The target is a HepT-like domain-containing protein from Microcystis, possibly a single domain of it. The site spans helical residues and neighbouring loops, mixing charged side chains with small nonpolar patches.

Target sequence: MTNLSIQDRINQELNKIFQALQQLEIFLRELSHQSNVMYQNALINSIALNLHGVYTGIERIFEAIAKKIDQRFPTGDKWHRDLLEQMSVDIPRVRKAVITEETRLILDELRRFRQIED

Starting antibody Fv: VH: EVQLVESGGGLVKPGGSLRLSCAASGFTISDNFMNWVRQAPGKGLEWVGRILPKRYDEPTDYAAPVKGRFTISRDDSKNTLYLQMNSLKSEDTAVYYCTTGVGYSPIAYSMAYWGQGTLVTVSS VL: QSVLTQPPSVSGAPGQRVTISCTGSSSNLGAYYTVYWYQQLPGTAPKLIIYGSSRRVSGVPDRFSASKSGPSASLAITGLQAEDEADYYCQSYDDRLNDAPVFGTGTKVTVL

The two are predicted to dock like this:
Amino acid sequence: MTNLSIQDRINQELNKIFQALQQLEIFLRELSHQSNVMYQNALINSIALNLHGVYTGIERIFEAIAKKIDQRFPTGDKWHRDLLEQMSVDIPRVRKAVITEETRLILDELRRFRQIED
Amino acid sequence: EVQLVESGGGLVKPGGSLRLSCAASGFTISDNFMNWVRQAPGKGLEWVGRILPKRYDEPTDYAAPVKGRFTISRDDSKNTLYLQMNSLKSEDTAVYYCTTGVGYSPIAYSMAYWGQGTLVTVSS
Amino acid sequence: QSVLTQPPSVSGAPGQRVTISCTGSSSNLGAYYTVYWYQQLPGTAPKLIIYGSSRRVSGVPDRFSASKSGPSASLAITGLQAEDEADYYCQSYDDRLNDAPVFGTGTKVTVL
């Protein structure tokens, strides 16, 4: 198994995220035209699954940055939250913040909504 | 617990040399960004220099007023940071602090922990 | 040299709100730059109170808050108390100075 460059790993995860976003667009359009309650529930579950996939893909990108660039990865029960925090701050001479504080707050809400803890 | 204790300050004549020490406990200095910050009497905070962690190959950086005159080093076996000050000038008179962030939280990339400071007076 | 500009002083009566501005340039206070705030009580070393532009350090009272918008950051103290009388400094990193820390000029808060 070869080690991918950080660029290649990010591109792989971005492709997965784009696929999930394409599925979300389809299911949201179908939901807006659907009146059958059981079919609506199936669409809602599919939307939730793809939204979780989007968050997981973003988190895997952050994991790659933490491991390959920062060379430090948060440990402990709250590492999902701590990883978001790490991406939101400068590491002097190493890299600028990957996300703004505003983006961190939005992603933290998505993390909690999808029940990704620890 | 994280502690930083500076020592080695004192009175020195212009053109003289002085070496400051910062003894660290509760964490490993080679894993962390270590900074020197100074504060002239009645004045604001001024960054002096830093040494980066071993994982980034330990480069040092200095503020323009001290570059070429000051040298930062550390002794990992003693967990101690040093500031060698040469060609001292009256404008170098200040309290000198060592400071760092510690841990894996975003606080690690800040100046969360400060020593008590050590006074350097450069006067004829 | 690049500096972060703060008002030299602000004052307020007990219970009032005071705000300290911190302004910089594109090289130190842009969208992806993080701002830190320090409190220095008389005769003591500085103490970090805000990190990540808006997050309080554990143990800092919730009457302290901070925000960042564009090239500006601010620290607010509500319910001003006598023990809040101190010097306050913002700090960021400046990419034109090889990511050197840059402190603000400092603000003295006086409680009337």

Every structure and outcome here is computed, and none has experimental confirmation. Numbering runs sequentially along each chain. Binder residues carry the prefix VH or VL, and all others belong to the target.

At the start, the VH loops face R72, P74, E85 and the stretch from V89 to V94, while the VL loops reach from E85 to R104. Each variant is built on the running best and compared with it.

Q: VH Y56 hydrogen-bonds to the D70 backbone and touches V94, VH Y104 rests on R72 and P74, and VL Y32 lies along A97 to T100. What follows from VH Y56H, VH Y104W and VL Y32F together?

A: The ranking is essentially unchanged, and the starting design stays. Histidine preserves the D70 bond, tryptophan shifts to F73, P74 and D82, and phenylalanine covers much the same stretch, with a backbone bond to A97. Exchanging one ring for another seems to conserve the fit.

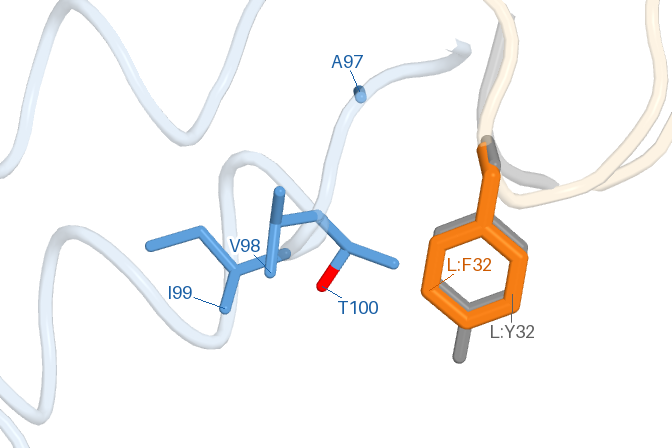
VL Y32F beside A97 to T100, with the old side chain gray, the new one orange and target residues blue. The close-ups each come from a single predicted structure, whose polar contacts are dashed; the text goes by what most predictions agree on, which may be fewer bonds.

Q: VL T34 touches V89 and hydrogen-bonds with the D90 backbone. What if VL T34S is paired with VH Y104G, which removes the ring from R72 and P74?

A: This variant is predicted to strengthen binding and becomes the running best. Serine keeps the backbone bonds and adds a hydrogen bond to the D90 side chain, while glycine makes no lasting contact. VL Y32 moves from V98, I99 and T100 toward D90, and VH S105 reaches Q86. The loops may settle better with smaller residues, but neither replacement can be credited alone.

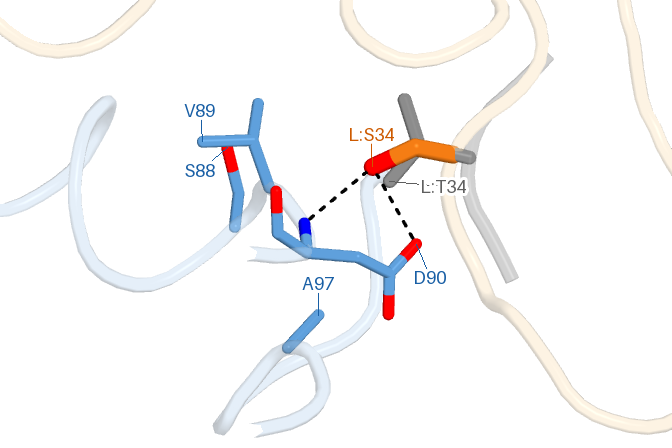
VL T34S with S88, V89, D90 and A97.

Q: VH Y56 still bonds to the D70 backbone and lies against D70 and V94. How does VH Y56L fare?

A: It underperforms in silico and is dropped. Leucine retains only V94, having no polar group to offer D70, and VL Y32 slips off D90 and K96. A purely nonpolar side chain probably suits this partly polar spot poorly.

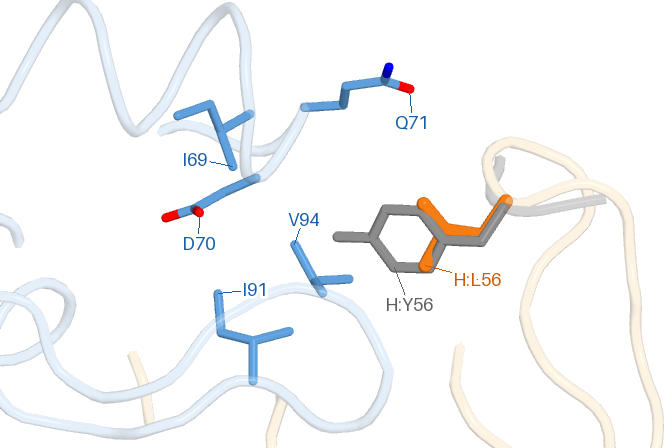
VH Y56L with I69, D70, Q71, I91 and V94.

Q: Take that same VH tyrosine, along with VL Y32, which rests on D90 and K96. What do VH Y56K and VL Y32Q do?

A: The pair is expected to reduce affinity, so the running best stands. Lysine trades D70 for hydrogen bonds to Q71 and the I69 backbone. Glutamine only grazes D90, and neighbouring VL Y33 loses its backbone bond to that residue. Loosening this VL loop is a plausible cause, though the lysine may share responsibility.

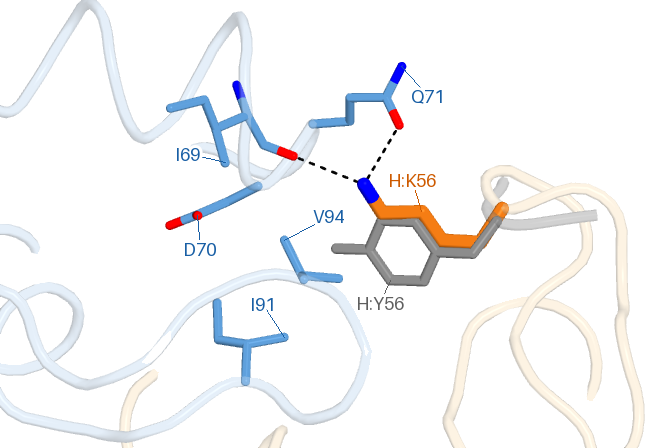
VH Y56K with I69, D70, Q71, I91 and V94.

Q: VH R50 lies against R93, placing positive charge beside positive charge. What is the effect of VH R50W?

A: The variant ranks lower and is set aside. Tryptophan contacts P92 and R93, but VH P59 and VH D61 no longer lie against R93. The bulky ring may disturb the surroundings of that arginine, outweighing any relief from repulsion.

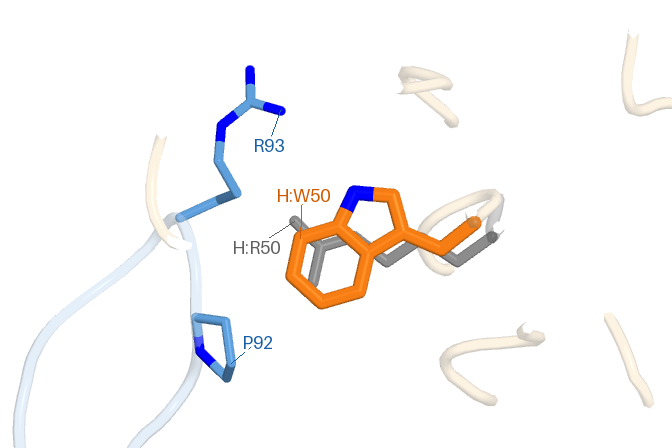
VH R50W with P92 and R93.

Q: VL Y93 sits on P92, and VL N98 on R93. What happens with VL Y93I and VL N98Y?

A: Binding is predicted to weaken sharply, and neither is kept. Isoleucine leaves P92 and scarcely reaches D90, while the new tyrosine only brushes R93. VL Y32 also slides away from D90 and K96. Aromatic rings stack well on proline, so losing that pairing is a likely cost, although the replacements are not separated.

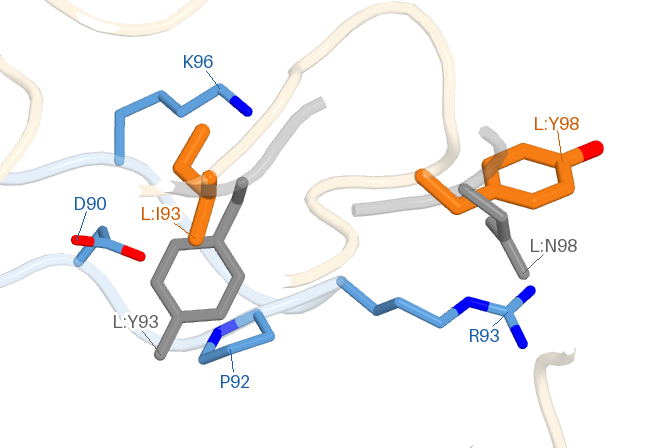
VL Y93I and VL N98Y with D90, P92, R93 and K96.

Q: VL Y33 bonds to D90 through its backbone and contacts A97, I99 and T100. Where does VL Y33E lead?

A: It outperforms the running best in silico and takes its place. Glutamate keeps the D90 bond and the contacts with A97 and T100, but gives up I99, and R93 loses some packing elsewhere. No new salt bridge appears, so the contacts do not explain the gain. The ring, at least, seems dispensable.

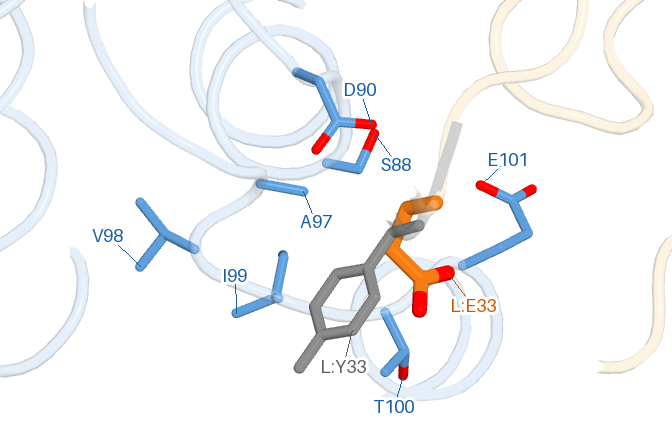
VL Y33E with S88, D90 and A97 to E101.

Q: VH G103 makes a backbone hydrogen bond to R72. What comes of giving it a side chain with VH G103T?

A: Predicted affinity holds level, and glycine stays. Threonine leans on R72 but the hydrogen bond is gone, so one interaction may simply offset the other.

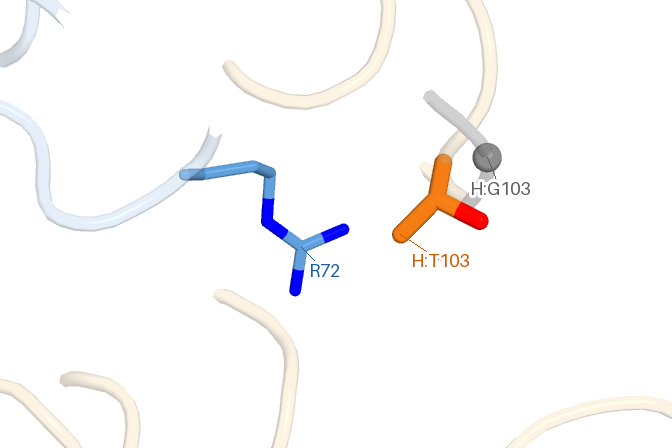
VH G103T with R72.

Q: VH D31 has no lasting contact, VH Y109 touches V89 and I91, and VL D95 forms a salt bridge with K96. How do VH D31E, VH Y109F and VL D95E compare?

A: Together they rank about the same and are not adopted. VH E31 remains out of contact, and VL E95 preserves the salt bridge. Phenylalanine keeps I91, exchanging V89 for R72 and Q86. The essential chemistry survives, which probably accounts for the tie.

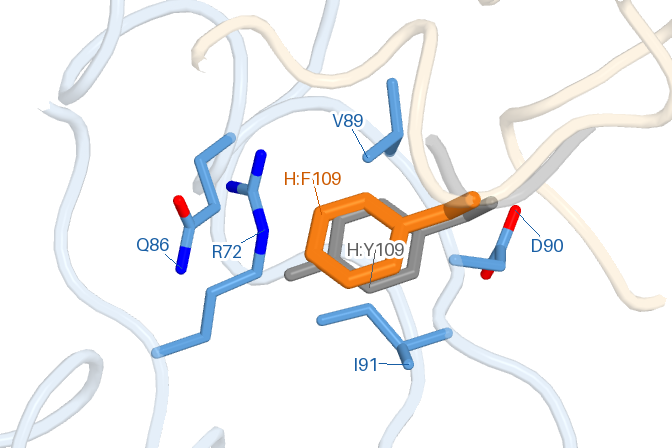
VH Y109F with R72, Q86, V89, D90 and I91.

Q: Return to VH Y56, with its D70 backbone bond and its contact with V94. What does VH Y56R do by itself?

A: No clear change in binding is predicted, so tyrosine remains. Arginine holds only V94, much as leucine did, yet without the penalty. The D70 bond therefore cannot be the whole story. Positive charge near acidic D70 might compensate, though no salt bridge forms.

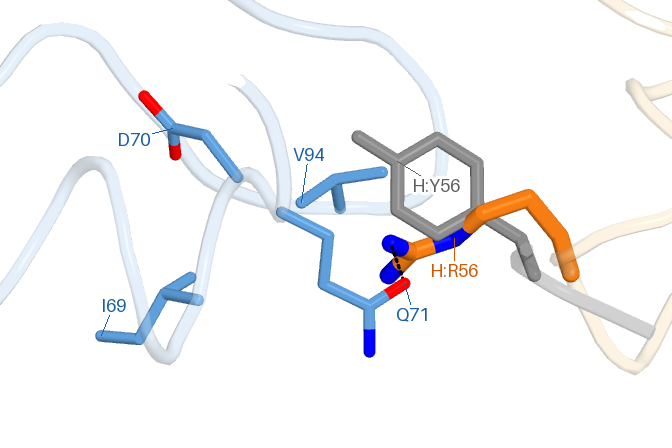
VH Y56R with I69, D70, Q71 and V94.

Q: VH P106 rests against E85 and V89. What about VH P106T?

A: The result is a tie in silico, leaving the running best in place. Threonine keeps both partners and hydrogen-bonds to E85. An exposed hydrogen bond may add little, since it replaces bonds to water.

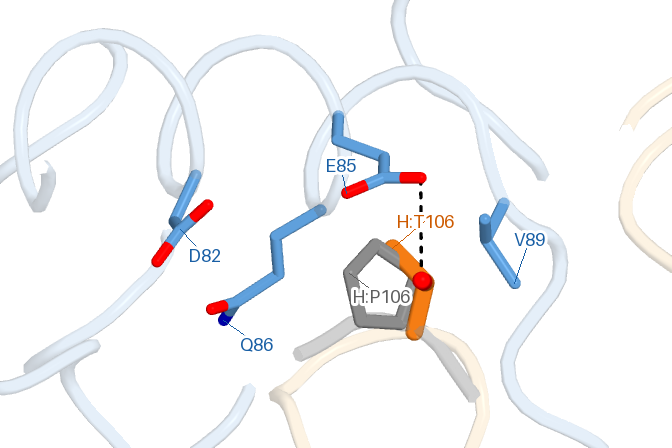
VH P106T with D82, E85, Q86 and V89.

Q: VH G101 makes no consistent contact with the target. Does VH G101I change anything?

A: The ranking barely moves, and the replacement is left behind. Isoleucine does not reach the target either. Elsewhere VH R50 regains R93 and VH P106 loses V89. The added bulk apparently has no target surface to cover.

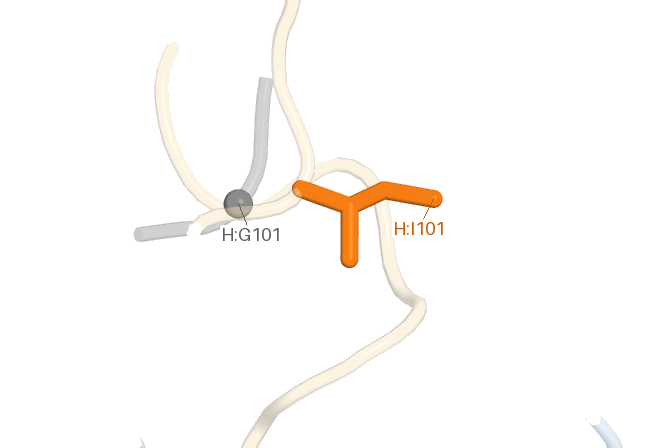
VH G101I, with no target residue near enough to draw.

Q: VL S34 hydrogen-bonds to both the backbone and the side chain of D90. What is expected of VL S34I?

A: Affinity is expected to stay much the same, and serine is retained. Isoleucine keeps a backbone bond to D90 and substitutes packing on V89 and D90 for the hydroxyl's bonding. Serine's hydroxyl thus appears replaceable, while the backbone bond persists with every residue tried here.

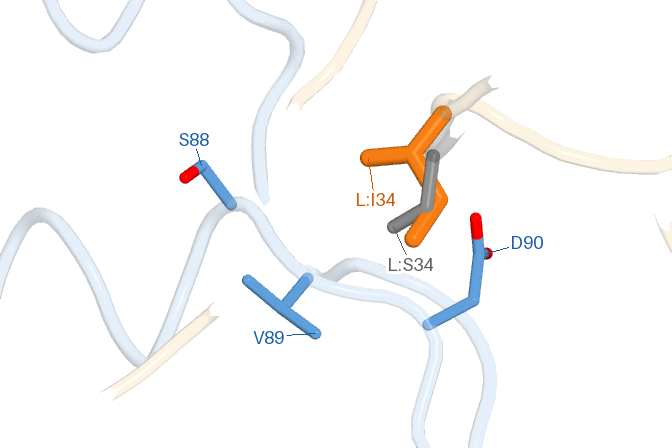
VL S34I with S88, V89 and D90.

Q: VH G104 has no steady partner on the target. How does VH G104L rank?

A: It comes out level, so glycine carries on. Leucine reaches R72 without evident benefit. Since a larger side chain is tolerated, the earlier gain is hard to ascribe simply to removing bulk here.

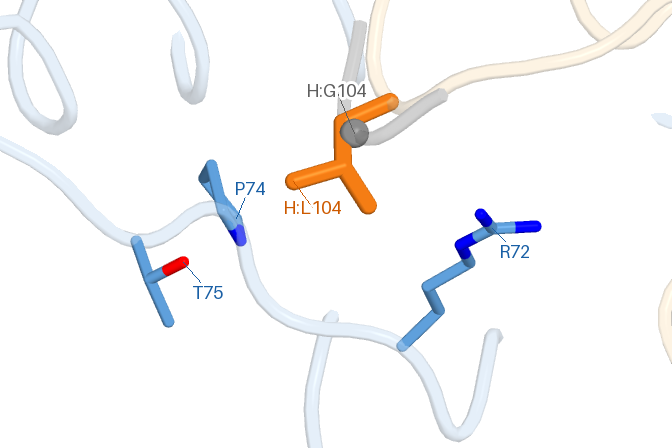
VH G104L with R72, P74 and T75.

Q: VL S53 and VL S54 each just graze E101. What results from VL S53T with VL S54G?

A: Predicted binding is about equal, and the serines stay. Threonine contacts S88 and hydrogen-bonds to E101, while glycine loses touch with the target and VH R55 leaves Q71. Gains and losses may cancel, or this edge may contribute little.

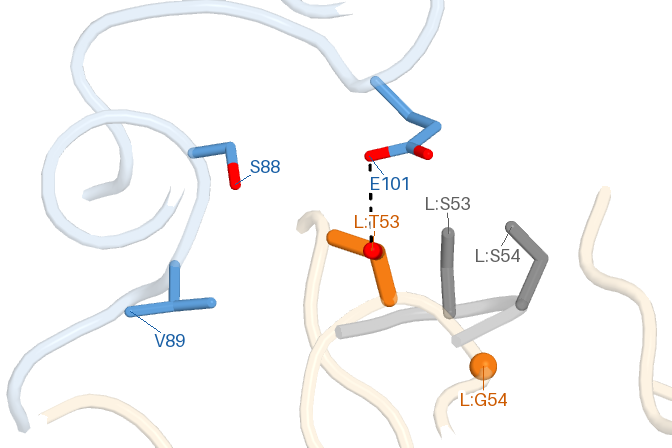
VL S53T and VL S54G with S88, V89 and E101.

Q: VH N32 has no lasting contact, VH Y56 meets D70 and V94, and VH P106 touches E85 and V89. What happens when VH N32E, VH Y56R and VH P106G are combined?

A: The combination is expected to enhance affinity and becomes the running best. Glutamate forms a salt bridge with R72. Arginine keeps V94 and now hydrogen-bonds to Q71 and the I69 backbone. Glycine bonds to E85 through its backbone NH, which proline lacks. Nearby, VH S105 engages D82 and E85, and VH R55 bonds to the Q71 backbone. Arginine alone made no difference, so the gain probably involves the other replacements or their interplay.

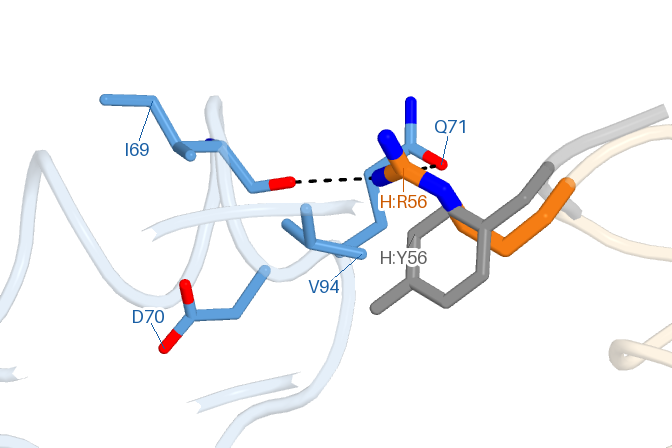
VH Y56R with I69, D70, Q71 and V94.

That variant is the best overall. It carries VH N32E, VH Y56R, VH Y104G, VH P106G, VL Y33E and VL T34S, and ranks far higher than the start, with a confidently predicted interface.

Final sequence: VH: EVQLVESGGGLVKPGGSLRLSCAASGFTISDEFMNWVRQAPGKGLEWVGRILPKRRDEPTDYAAPVKGRFTISRDDSKNTLYLQMNSLKSEDTAVYYCTTGVGGSGIAYSMAYWGQGTLVTVSS VL: QSVLTQPPSVSGAPGQRVTISCTGSSSNLGAYESVYWYQQLPGTAPKLIIYGSSRRVSGVPDRFSASKSGPSASLAITGLQAEDEADYYCQSYDDRLNDAPVFGTGTKVTVL

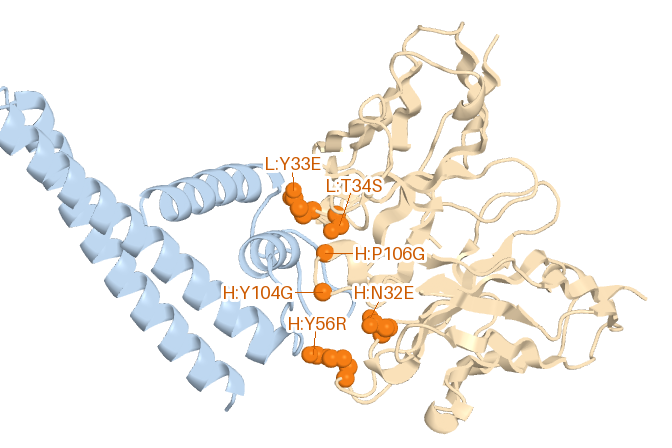
The whole final complex, with the target pale blue, the binder pale orange and side chains that differ from the start as orange spheres.

So what does this target want? The predictions favor a binder centred on the loop from D90 to K96. Aromatic rings at VH F33, VH Y109 and VL Y93 cover I91 and P92, and VL Y32 lies on D90 and K96. VL E33 and VL S34 hold D90 through backbone bonds, with glutamate preferred over tyrosine at the former and some freedom of side chain at the latter.

Around that centre, the favored design meets basic residues with acids: VH E32 at R72, VH D61 at R93 and VL D95 at K96. It offers E85 hydrogen bond donors from VH S105 and VH G106, and a salt bridge from VL R55. At VH position 56, tyrosine or arginine suits the polar edge beside V94.

The predictions argue against leucine at that position and tryptophan at VH position 50. They also disfavor the combinations that remove the ring of VL Y32 or, especially, VL Y93. Extra bulk at VH positions 101, 103 and 104 brings no predicted gain.